Notes on a designed minibinder against the bacterial regulator MraZ

The target was MraZ, a bacterial transcriptional regulator that binds DNA ahead of a cluster of cell division and cell wall genes. The chain modelled here may be one domain of the full protein.

Target sequence: MDTAQGEGDLMSFRGNYEYQLDRGRVAIPPRYREDFNAGAVMIPGVERCIEIWTLEGYESHEALLDEVPIELANGRMFRRAVSGYTFDVQKDAQGRLLIPPRLIEYAGLTKDVAVVGARECLEVWDRGAWEAQLDALAATRSEVLGEIGLRKQQSRLQSAHGQVG

The binder was a 74-residue helical minibinder, and the starting design served as the first reference.

Starting binder sequence: PEPTFDYNGQEFTAEEWAELFAEQLKEEHGVTLTKRQFKILENLFKILGGLLSDEEAREVLPNFYAFLDKKLNQ

The predicted pose of the binder on its target:
């Protein structure tokens, strides 16, 4: 019998995967390749990355963006510009996606990239930029928590060493 | 770094740009954004600031730039 579990995590994207671009193509982590059998949507991310959405996931994301009534002030030209940076792509036989050159430029991608699970979508980052994000996050966490040393020792002893990524 | 918008030699952050756009919505259309709607707008401008030149932005937001011309270019 179903219980009152409020959240299903069937489509939650997780992990950190280091890849190299091959002629503008990036691999989809094998774990998630079947989620993109019907195609994928690529858009610019807020933090100079590329977001990769399933078709269904993107429909929900697009509805969120529609909450702001930009068209009242500026008509369809704004929407048209946004659509020009929204790309429908299909994976190839090797489970890779061709990244549009405009998005490569936007995210500053070089040969080495990180594909990161961001729960609702995958993100593609330049690997150096991603490592800088991780360093900044670690510094902020250390300042906020204050007692990381005690918790690190306890976590090391209690947790499995099964890290993703 | 975060993108900025340049208007007549003055730079604006995406947050400042969103504040001006929200002001246009209020003054010209009677719409006041919620905090959630404002955050969505700010994020869109962070993205667009990285994608569009100043000339391209003026082409896609003509009414907003007309508003700015009145507000900032007295």
């Amino acid at each position: 019998m179903d219980t009152a579990q409020g959240e299903g995590d069937l489509m939650s994207f997780r992990g950190n995967y280091e890849y190299q671009l091959d002629r503008g193509r990036v691999a989809i982590p094998p774990r998630y390749r079947e989620d993109f059998n019907a195609g994928a949507v690529m858009i610019p991310g807020v933090e100079r990355c590329i977001e990769i959405w399933t078709l269904e996931g993107y429909e929900s994301h697009e509805a969120l963006l529609d909450e702001v009534p930009i068209e009242l002030a500026n008509g369809r030209m704004f929407r048209r510009a946004v659509s020009g940076y929204t790309f429908d792509v299909q994976k190839d036989a090797q489970g890779r996606l061709l990244i549009p050159p405009r998005l490569i430029e936007y995210a500053g991608l070089t040969k080495d990239v990180a594909v990161v699970g961001a729960r609702e979508c995958l993100e593609v980052w330049d690997r150096g930029a991603w490592e800088a994000q991780l360093d900044a996050l670690a510094a902020t966490r250390s300042e906020v928590l204050g007692e990381i040393g005690l918790r690190k020792q306890q976590s090391r002893l209690q947790s499995a060493h099964g890290q993703v990524g | 770094p975060e993108p900025t918008f340049d208007y007549n030699g003055q730079e604006f952050t995406a947050e400042e740009w969103a504040e001006l756009f929200a002001e246009q919505l209020k003054e010209e259309h009677g719409v006041t954004l919620t905090k959630r709607q404002f955050k969505i707008l700010e994020n869109l401008f962070k993205i667009l600031g990285g994608l569009l030149s100043d000339e391209e932005a003026r082409e896609v937001l003509p009414n907003f730039y007309a508003f700015l011309d009145k507000k900032l270019n007295q």

Nothing was measured at the bench: the structures were computed, and each effect was called from how a structure prediction model rated the modelled interface.

The target site was largely greasy. One part ran from Leu64 and Leu65 through the loop at Val68, Pro69 and Ile70 to Ala73. Another was formed by Met77, Phe78, Ala81 and Tyr85, and a third by Pro44, Val46, Leu103 and Tyr106. Polar features were few, chiefly Glu67, Asn74, Arg102 and exposed backbone. In the starting model, binder helix 2 crossed the middle of this surface. Its Ile40, Leu41, Ile47, Leu48 and Leu51 faced the greasy patches, while Arg36 formed a salt bridge with target Glu67. Helix 1 and the C-terminal segment covered the flanks.

The Val31Lys + Pro62Ser candidate, set against the reference, was predicted to be an equivalent binder of the target, so the reference stayed. Val31, in the loop after helix 1, had only grazed target Pro69 and Leu72; Lys31 lay against Leu72. Pro62, at the start of helix 4, had skimmed Asn74, and Ser62 did the same. Lysine's long carbon chain can rest on a leucine while its charge stays in water, which may be why this edge accepted it.

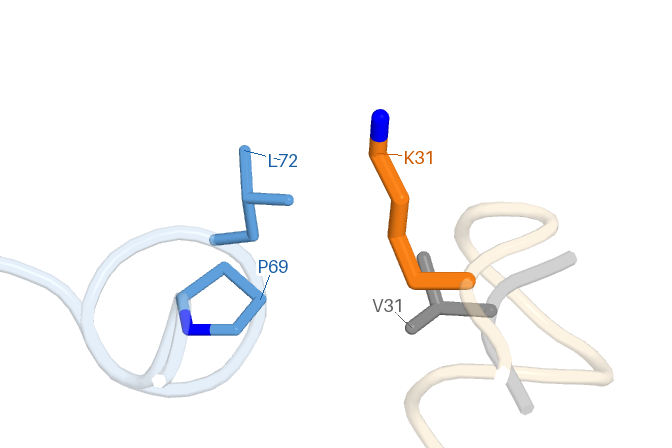
Close-up of Val31Lys near target Pro69 and Leu72, with the old side chain in gray, the new one in orange and the target's residues in blue. These views use one predicted model apiece and draw its polar contacts as dashes; a bond that most other predictions lack is treated as absent in the text.

The His29Tyr + Val31Ile candidate was built from the same reference. Toward the target, it was predicted to be neither stronger nor weaker, and the reference was kept. The His29 side chain, in helix 1, had hydrogen-bonded to the backbone of Leu72 and rested on Leu72 and Ala73. Tyr29 kept the packing but not the hydrogen bond, and Ile31 now sat against Pro69. The added greasy contact may have offset the lost polar one.

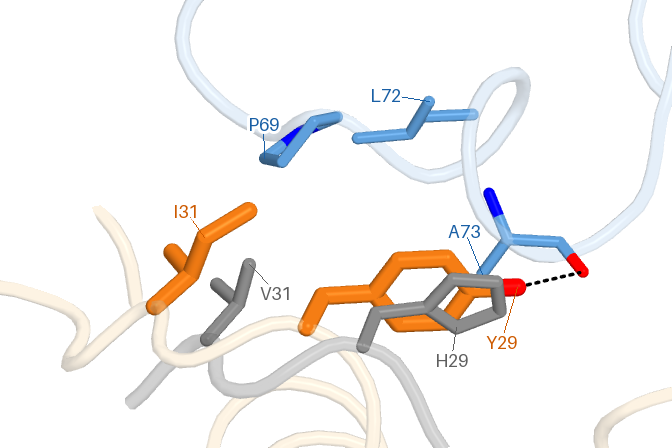
Close-up of His29Tyr and Val31Ile, with target Pro69, Leu72 and Ala73.

All told, the Leu33Phe + Leu51Met + Leu52Val candidate was predicted to bind the target more weakly, and the reference did not change. Phe33 gained packing on Val68 and Pro69, where Leu33 had only brushed Pro69. Met51, near the end of helix 2, kept Tyr85 and Tyr106, reached Pro44 and made a backbone hydrogen bond to Tyr85. Val52 lost a slight touch on Tyr85, and Leu48 came away from Phe78. With more gained than lost, the contacts do not explain the drop.

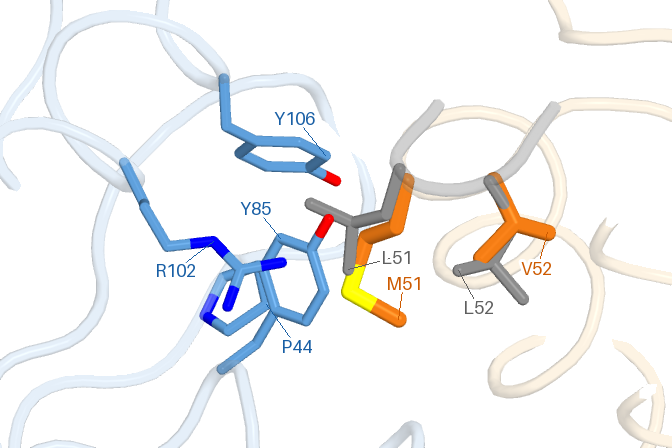
Close-up of Leu51Met and Leu52Val, with target Pro44, Tyr85, Arg102 and Tyr106.

For the Gln37Arg + Leu52Ile + Pro62Ser candidate, the predicted strength of binding shrank by a large margin; the reference stood. The Gln37 side chain, in helix 2, had hydrogen-bonded to the backbone of Glu67 while packing on Glu67 and Val68. Arg37 instead formed a salt bridge with Glu67 and leaned on Leu64, giving up Val68. Ile52 lost its light touch on Tyr85, and Ser62 still grazed Asn74. Since Arg36 already paired with Glu67, a second positive charge there may have added little.

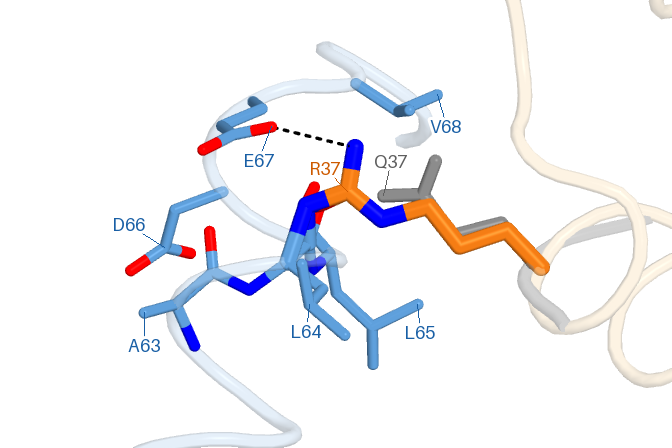
Close-up of Gln37Arg, the old binder laid onto the new pose, with target residues from Ala63 to Val68.

The Ile40Phe + Ile47Leu + Leu52Met candidate, set against the reference, was predicted to be a far weaker binder of the target and was not carried forward. Ile40 had nestled against Leu64, Leu65 and Val68, and Ile47 against Pro44, Gly45 and Val46; Leu52 had hardly met Tyr85. The variant's placement was too uncertain for its new contacts to be read. A ring at position 40 may simply be too large for the space isoleucine filled.

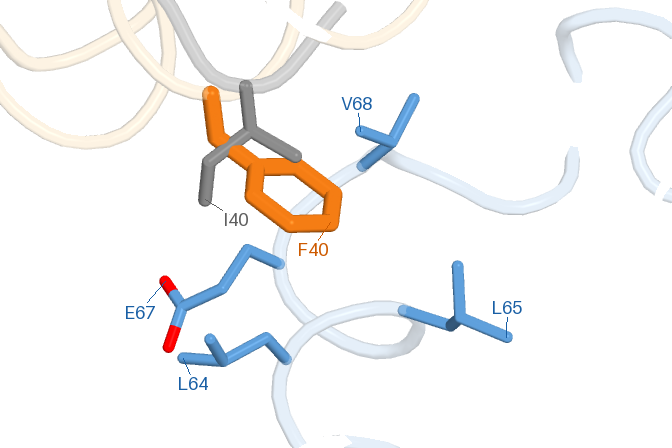
Close-up of Ile40Phe, with target Leu64, Leu65, Glu67 and Val68.

The Leu51Ala + Leu52Phe candidate was built from the same reference. Toward the target, it was predicted to be the weaker binder, and the reference remained. Ala51 still touched Tyr85 and Tyr106 and made a backbone hydrogen bond to Tyr85, while Phe52 packed against Ala81 and Tyr85. On the far side, Phe21 lost Ala73. Alanine's small side chain probably covered less of the two tyrosines than leucine had.

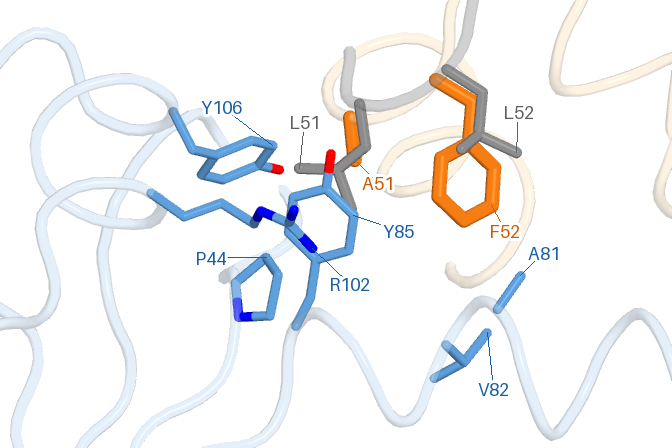
Close-up of Leu51Ala and Leu52Phe, with target Pro44, Ala81, Val82, Tyr85, Arg102 and Tyr106.

All told, the Leu51Glu + Leu52Tyr candidate was predicted to bind the target much more weakly, leaving the reference in place. Leu51 had packed on Tyr85 and Tyr106, with Leu52 just reaching Tyr85. The model could not place the variant reliably, so no new contacts can be cited. Burying a negative charge where a greasy side chain had met two aromatic rings is a plausible cost.

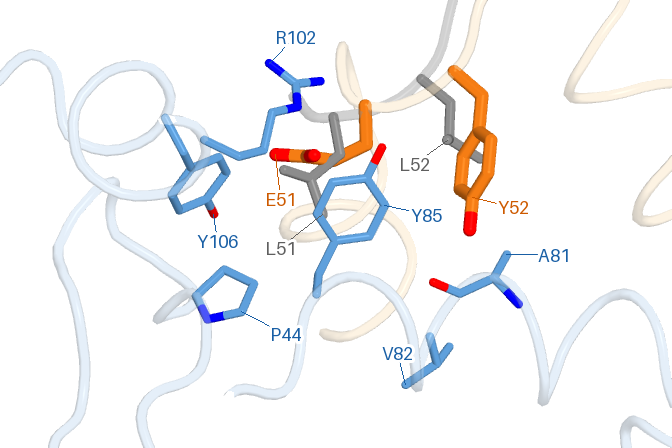
Close-up of Leu51Glu and Leu52Tyr, the variant laid onto the earlier design's pose, with target Pro44, Ala81, Val82, Tyr85, Arg102 and Tyr106.

For the His29Gln + Val31Ala + Ile47Leu candidate, the predicted strength of binding shrank, and the reference was retained. Gln29 kept Leu72 but lost Ala73 and the hydrogen bond to the Leu72 backbone. Ala31 met nothing steadily. Leu47 held Pro44 but let go of Gly45 and Val46, and neighboring Asn43 also left Val46. Thinner greasy cover at both ends fits the result, though the three substitutions cannot be separated.

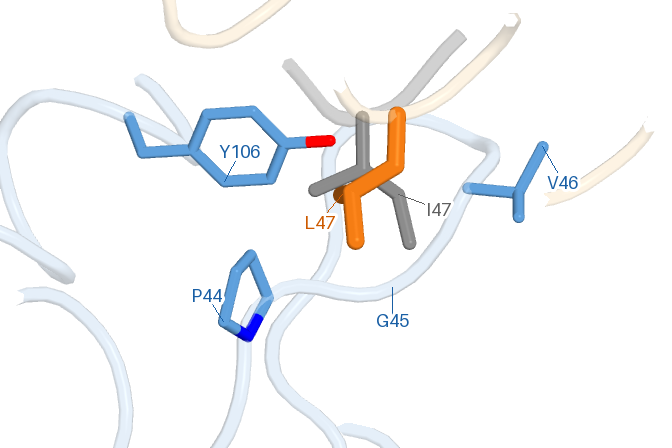
Close-up of Ile47Leu, with target Pro44, Gly45, Val46 and Tyr106.

The His29Tyr + Val60Ile + Leu61Ala candidate, set against the reference, was predicted to be an equivalent binder of the target; the reference did not move. The whole binder shifted in the model. Tyr29 now met Glu71, and Ile60, in helix 3, traded Ala81 for Met77 and Arg80. Ala61 lost the contacts Leu61 had made with Asn74 and Phe78, while Phe21 left Ile70 and Ala73 for Met77. The new contacts may have balanced those given up.

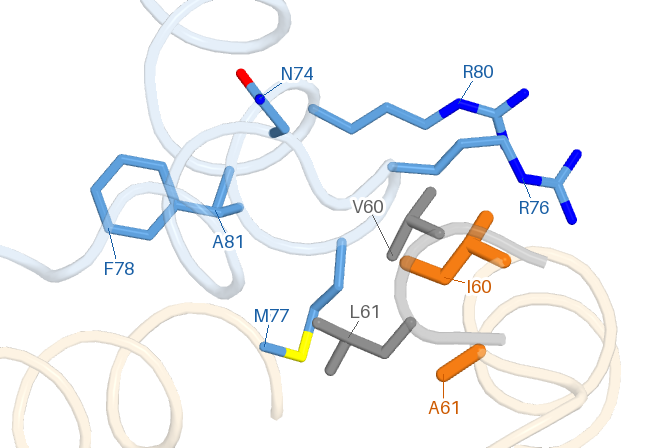
Close-up of Val60Ile and Leu61Ala, with target Asn74, Arg76, Met77, Phe78, Arg80 and Ala81.

The Leu33Ile + Leu48Tyr + Asn63Tyr candidate was built from the same reference. Toward the target, it was predicted to be much the weaker binder, and it was set aside. Leu48 had packed on Phe78. Asn63, in helix 4, had used its side chain to hydrogen-bond to the backbone of Ala73 and its own backbone to bond to Asn74. No dependable pose emerged for the variant. Tyrosine lacks asparagine's compact amide, so that polar link may have been lost.

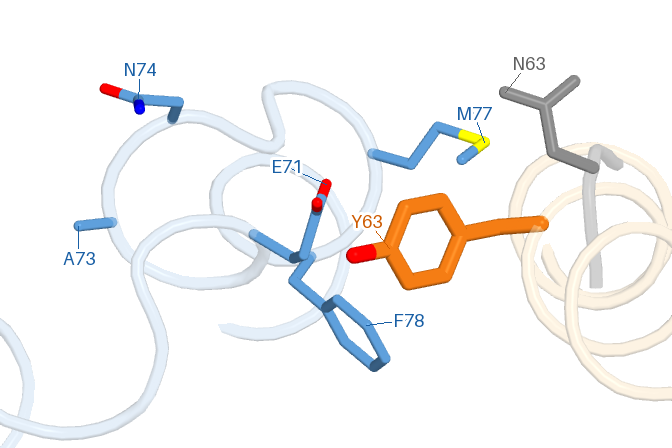
Close-up of Asn63Tyr, with target Glu71, Ala73, Asn74, Met77 and Phe78.

All told, the Phe21Val + Lys46Val + Leu48Lys candidate was predicted to bind the target much more weakly, and the reference was unchanged. Phe21 had covered Ile70 and Ala73, Lys46 had lain along Val46, and Leu48 had faced Phe78. The new pose was again too unsure to interpret. A charged lysine facing Phe78 in place of leucine is a likely liability, but its share of the loss is not isolated.

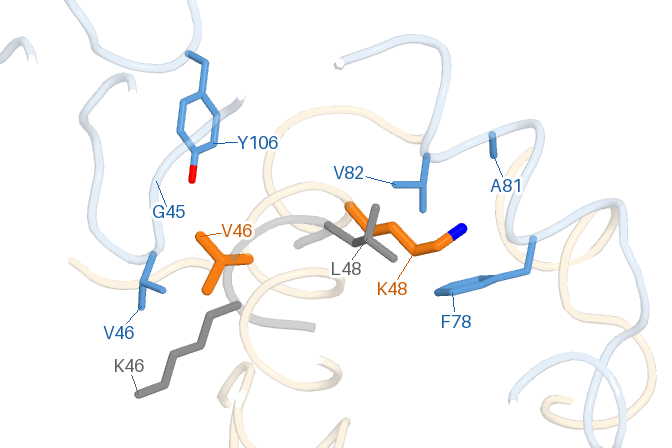
Close-up of Leu48Lys and Lys46Val, with target Gly45, Val46, Phe78, Ala81, Val82 and Tyr106.

For the Val31Ile + Leu51Phe + Leu52Phe candidate, the predicted strength of binding grew, and this design became the new reference. Phe51 kept Tyr85 and Tyr106, extended to Pro44, Phe87, Arg102 and Leu103, and made a backbone hydrogen bond to Arg102. Phe52 packed on Ala81, Gly84 and Tyr85, and Ile31 on Pro69. Leu44, Ile47 and Leu48 all came to touch Tyr85, although Leu48 and Leu61 left Phe78. Large aromatic side chains suit this greasy, ring-lined area, which may account for the gain.

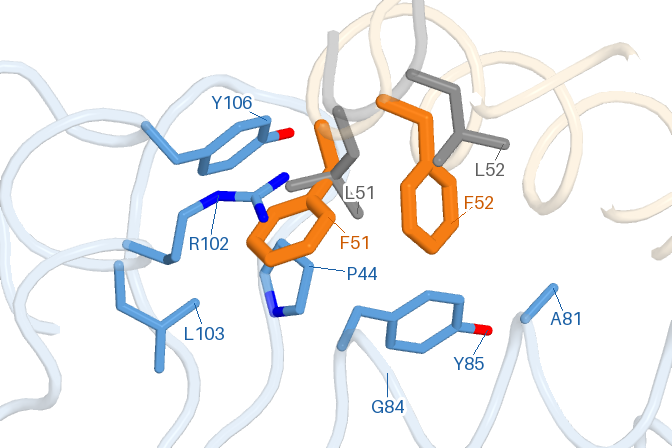
Close-up of Leu51Phe and Leu52Phe, with target Pro44, Ala81, Gly84, Tyr85, Arg102, Leu103 and Tyr106.

The Phe51Leu + Leu61Phe + Asn63Asp candidate, set against the new reference, was predicted to be a weaker binder of the target, so that reference stayed. Leu51 gave up Phe87, Arg102 and Leu103, and nearby residues lost Tyr85. Phe61 added Phe78 to its contact with Asn74. Asp63 still packed on Ala73 and Asn74 but lost both hydrogen bonds. The smaller side chain at 51 and the missing polar links both fit the decline, and the trial cannot divide the blame.

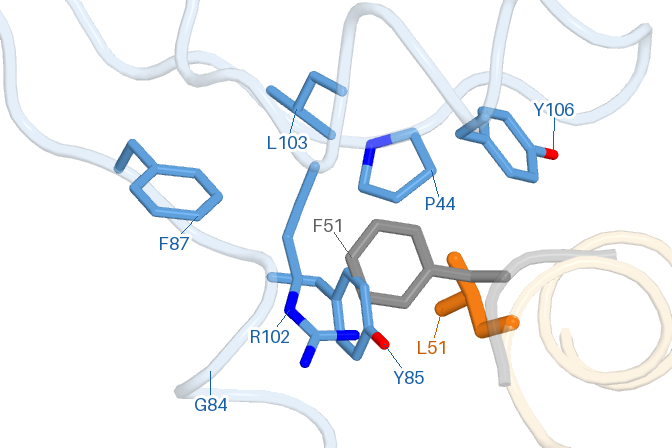
Close-up of Phe51Leu, with target Pro44, Gly84, Tyr85, Phe87, Arg102, Leu103 and Tyr106.

The His29Met + Glu56Leu candidate was built from the same reference. Toward the target, it was predicted to be much the weaker binder, and the reference held. His29 had rested on Leu72 and Ala73, and Glu56, in helix 3, had formed a salt bridge with Arg102. The variant had no trustworthy placement. Leucine carries no charge to pair with Arg102, so the lost salt bridge may have contributed.

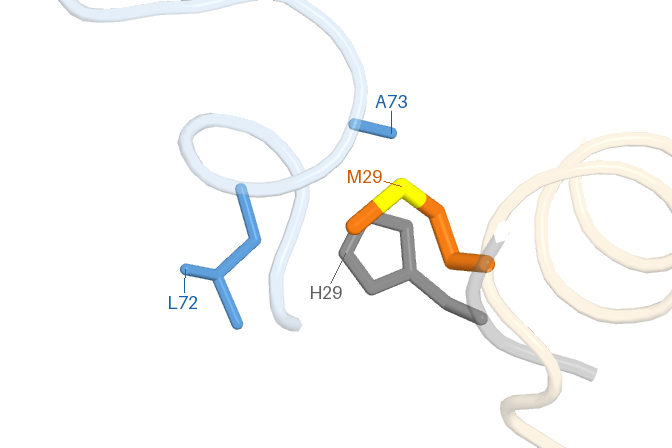
Close-up of His29Met, with target Leu72 and Ala73.

All told, the Phe21Leu + Phe64Gln candidate was predicted to bind the target more strongly, and it became the reference. Leu21 kept Ala73 but dropped Ile70. Phe64, in helix 4, had made a backbone hydrogen bond to Asn74; Gln64 only skimmed that residue. Asn63 also lost its backbone hydrogen bond to Asn74, while Leu48 gained Ala81. On balance contacts were lost, so they do not explain the improvement.

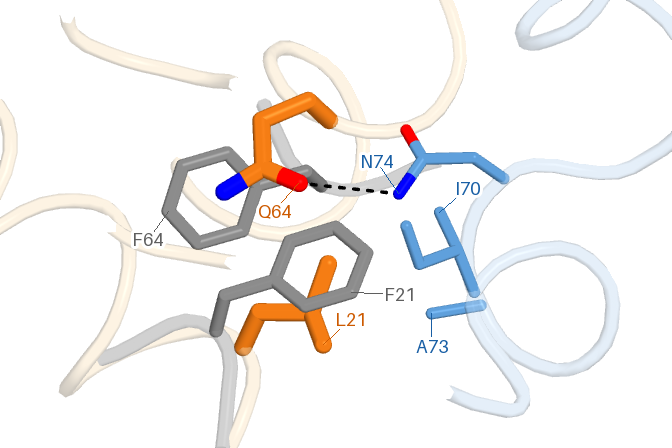
Close-up of Phe21Leu and Phe64Gln, with target Ile70, Ala73 and Asn74.

For the Val60Phe + Pro62Trp + Gln64Tyr candidate, the predicted strength of binding shrank greatly, and the reference was kept. Val60 had packed on Ala81 and Pro62 on Met77, with Gln64 at the margin near Asn74. The variant could not be placed with confidence. Three bulky rings arriving together may have crowded a closely fitted edge.

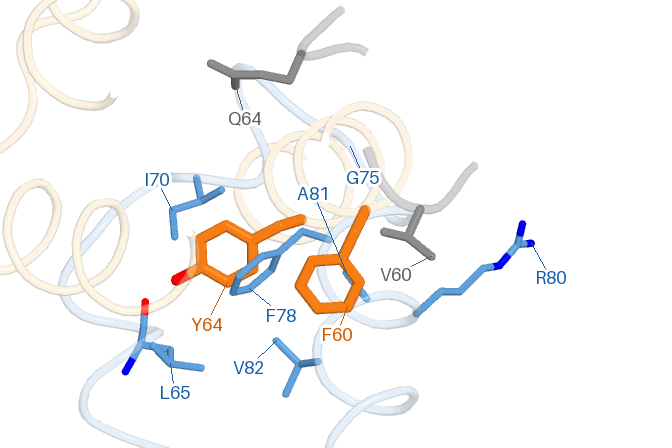
Close-up of Val60Phe and Gln64Tyr, the variant laid onto the earlier design's pose, with target Leu65, Ile70, Gly75, Phe78, Arg80, Ala81 and Val82.

The Trp17Phe + His29Tyr + Leu33Tyr candidate, set against the reference, was predicted to be a stronger binder of the target and became the new reference. Position 17, in helix 1, had no steady target contact before or after. Tyr29 moved from Leu72 to Glu71, and Tyr33 kept Val68 while adding Pro69. Asn63 gained a hydrogen bond to Asn74, and Gln24 lost Ala73. Tyrosine can pair a greasy ring with a polar hydroxyl, which may suit this mixed loop edge.

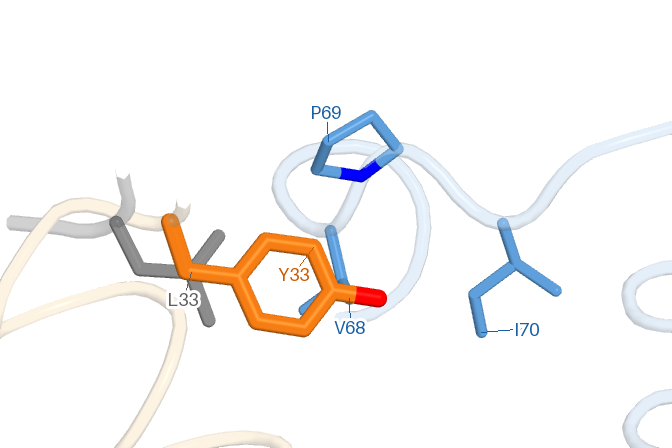
Close-up of Leu33Tyr, with target Val68, Pro69 and Ile70.

The Leu21Lys + Asn43Leu + Gln64Met candidate was built from that design. Toward the target, it was predicted to be much the weaker binder, and the reference stood. Leu21 had packed on Phe78, Asn43 on Val46, and Gln64 had grazed Met77. No reliable pose was obtained. A charge placed against Phe78 is a reasonable suspect, though not an isolated one.

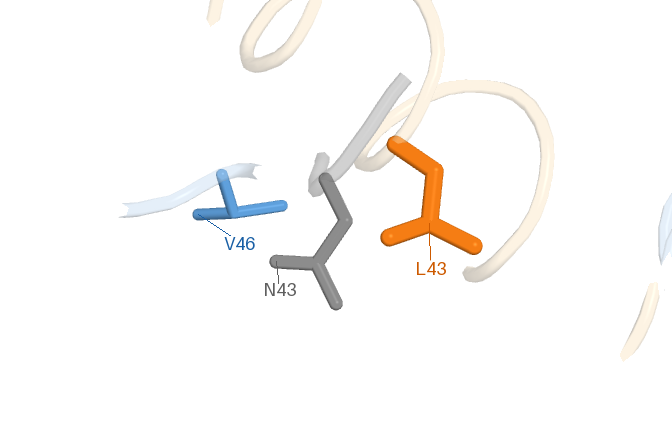
Close-up of Asn43Leu, the variant laid onto the earlier design's pose, with target Val46.

The overall best was therefore the Trp17Phe + His29Tyr + Leu33Tyr candidate, which also carried Phe21Leu, Val31Ile, Leu51Phe, Leu52Phe and Phe64Gln. It was predicted to bind far more strongly than the starting design.

Final binder sequence: PEPTFDYNGQEFTAEEFAELLAEQLKEEYGITYTKRQFKILENLFKILGGFFSDEEAREVLPNQYAFLDKKLNQ

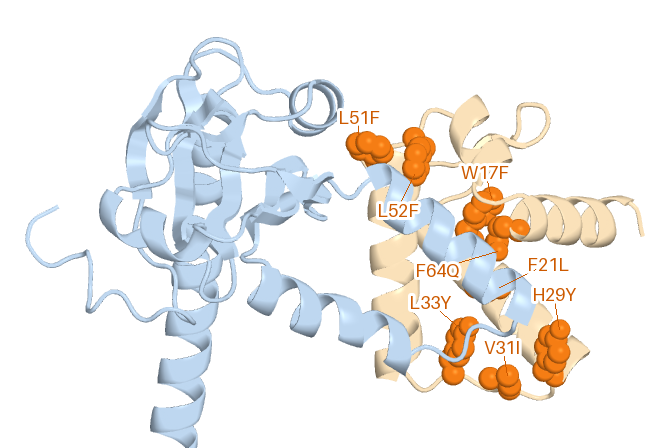
The whole final complex, with the target in pale blue, the binder in pale orange and the side chains that differ from the start as orange spheres.

Taken together, the predictions favored a greasy helix 2 with polar anchors around it. Position 51 faced Pro44, Tyr85, Phe87, Leu103 and Tyr106, and phenylalanine did best there; leucine, methionine, alanine and glutamate all appeared in weaker candidates. Phenylalanine at 52 belonged to one stronger and one weaker design, so its value depended on company. Ile40, Ile47 and Leu48 were best left as medium-sized greasy side chains, since every candidate that changed them was weaker. Position 21 favored leucine, with valine and lysine both found in much weaker designs.

Among the polar positions, Gln37 at the Glu67 backbone, Glu56 opposite Arg102 and Asn63 near Ala73 and Asn74 seemed worth keeping. Arg36, paired with Glu67, was never varied. At the loop edge, tyrosine at 29 and 33 and isoleucine at 31 were all present in the best design, and tyrosine at 29 was tolerated elsewhere. What the predictions advised against was charge facing Phe78 or the Tyr85 and Tyr106 pair, and heavy aromatic bulk around positions 60 to 64. Because every candidate combined substitutions, these remain leanings, not proven single effects.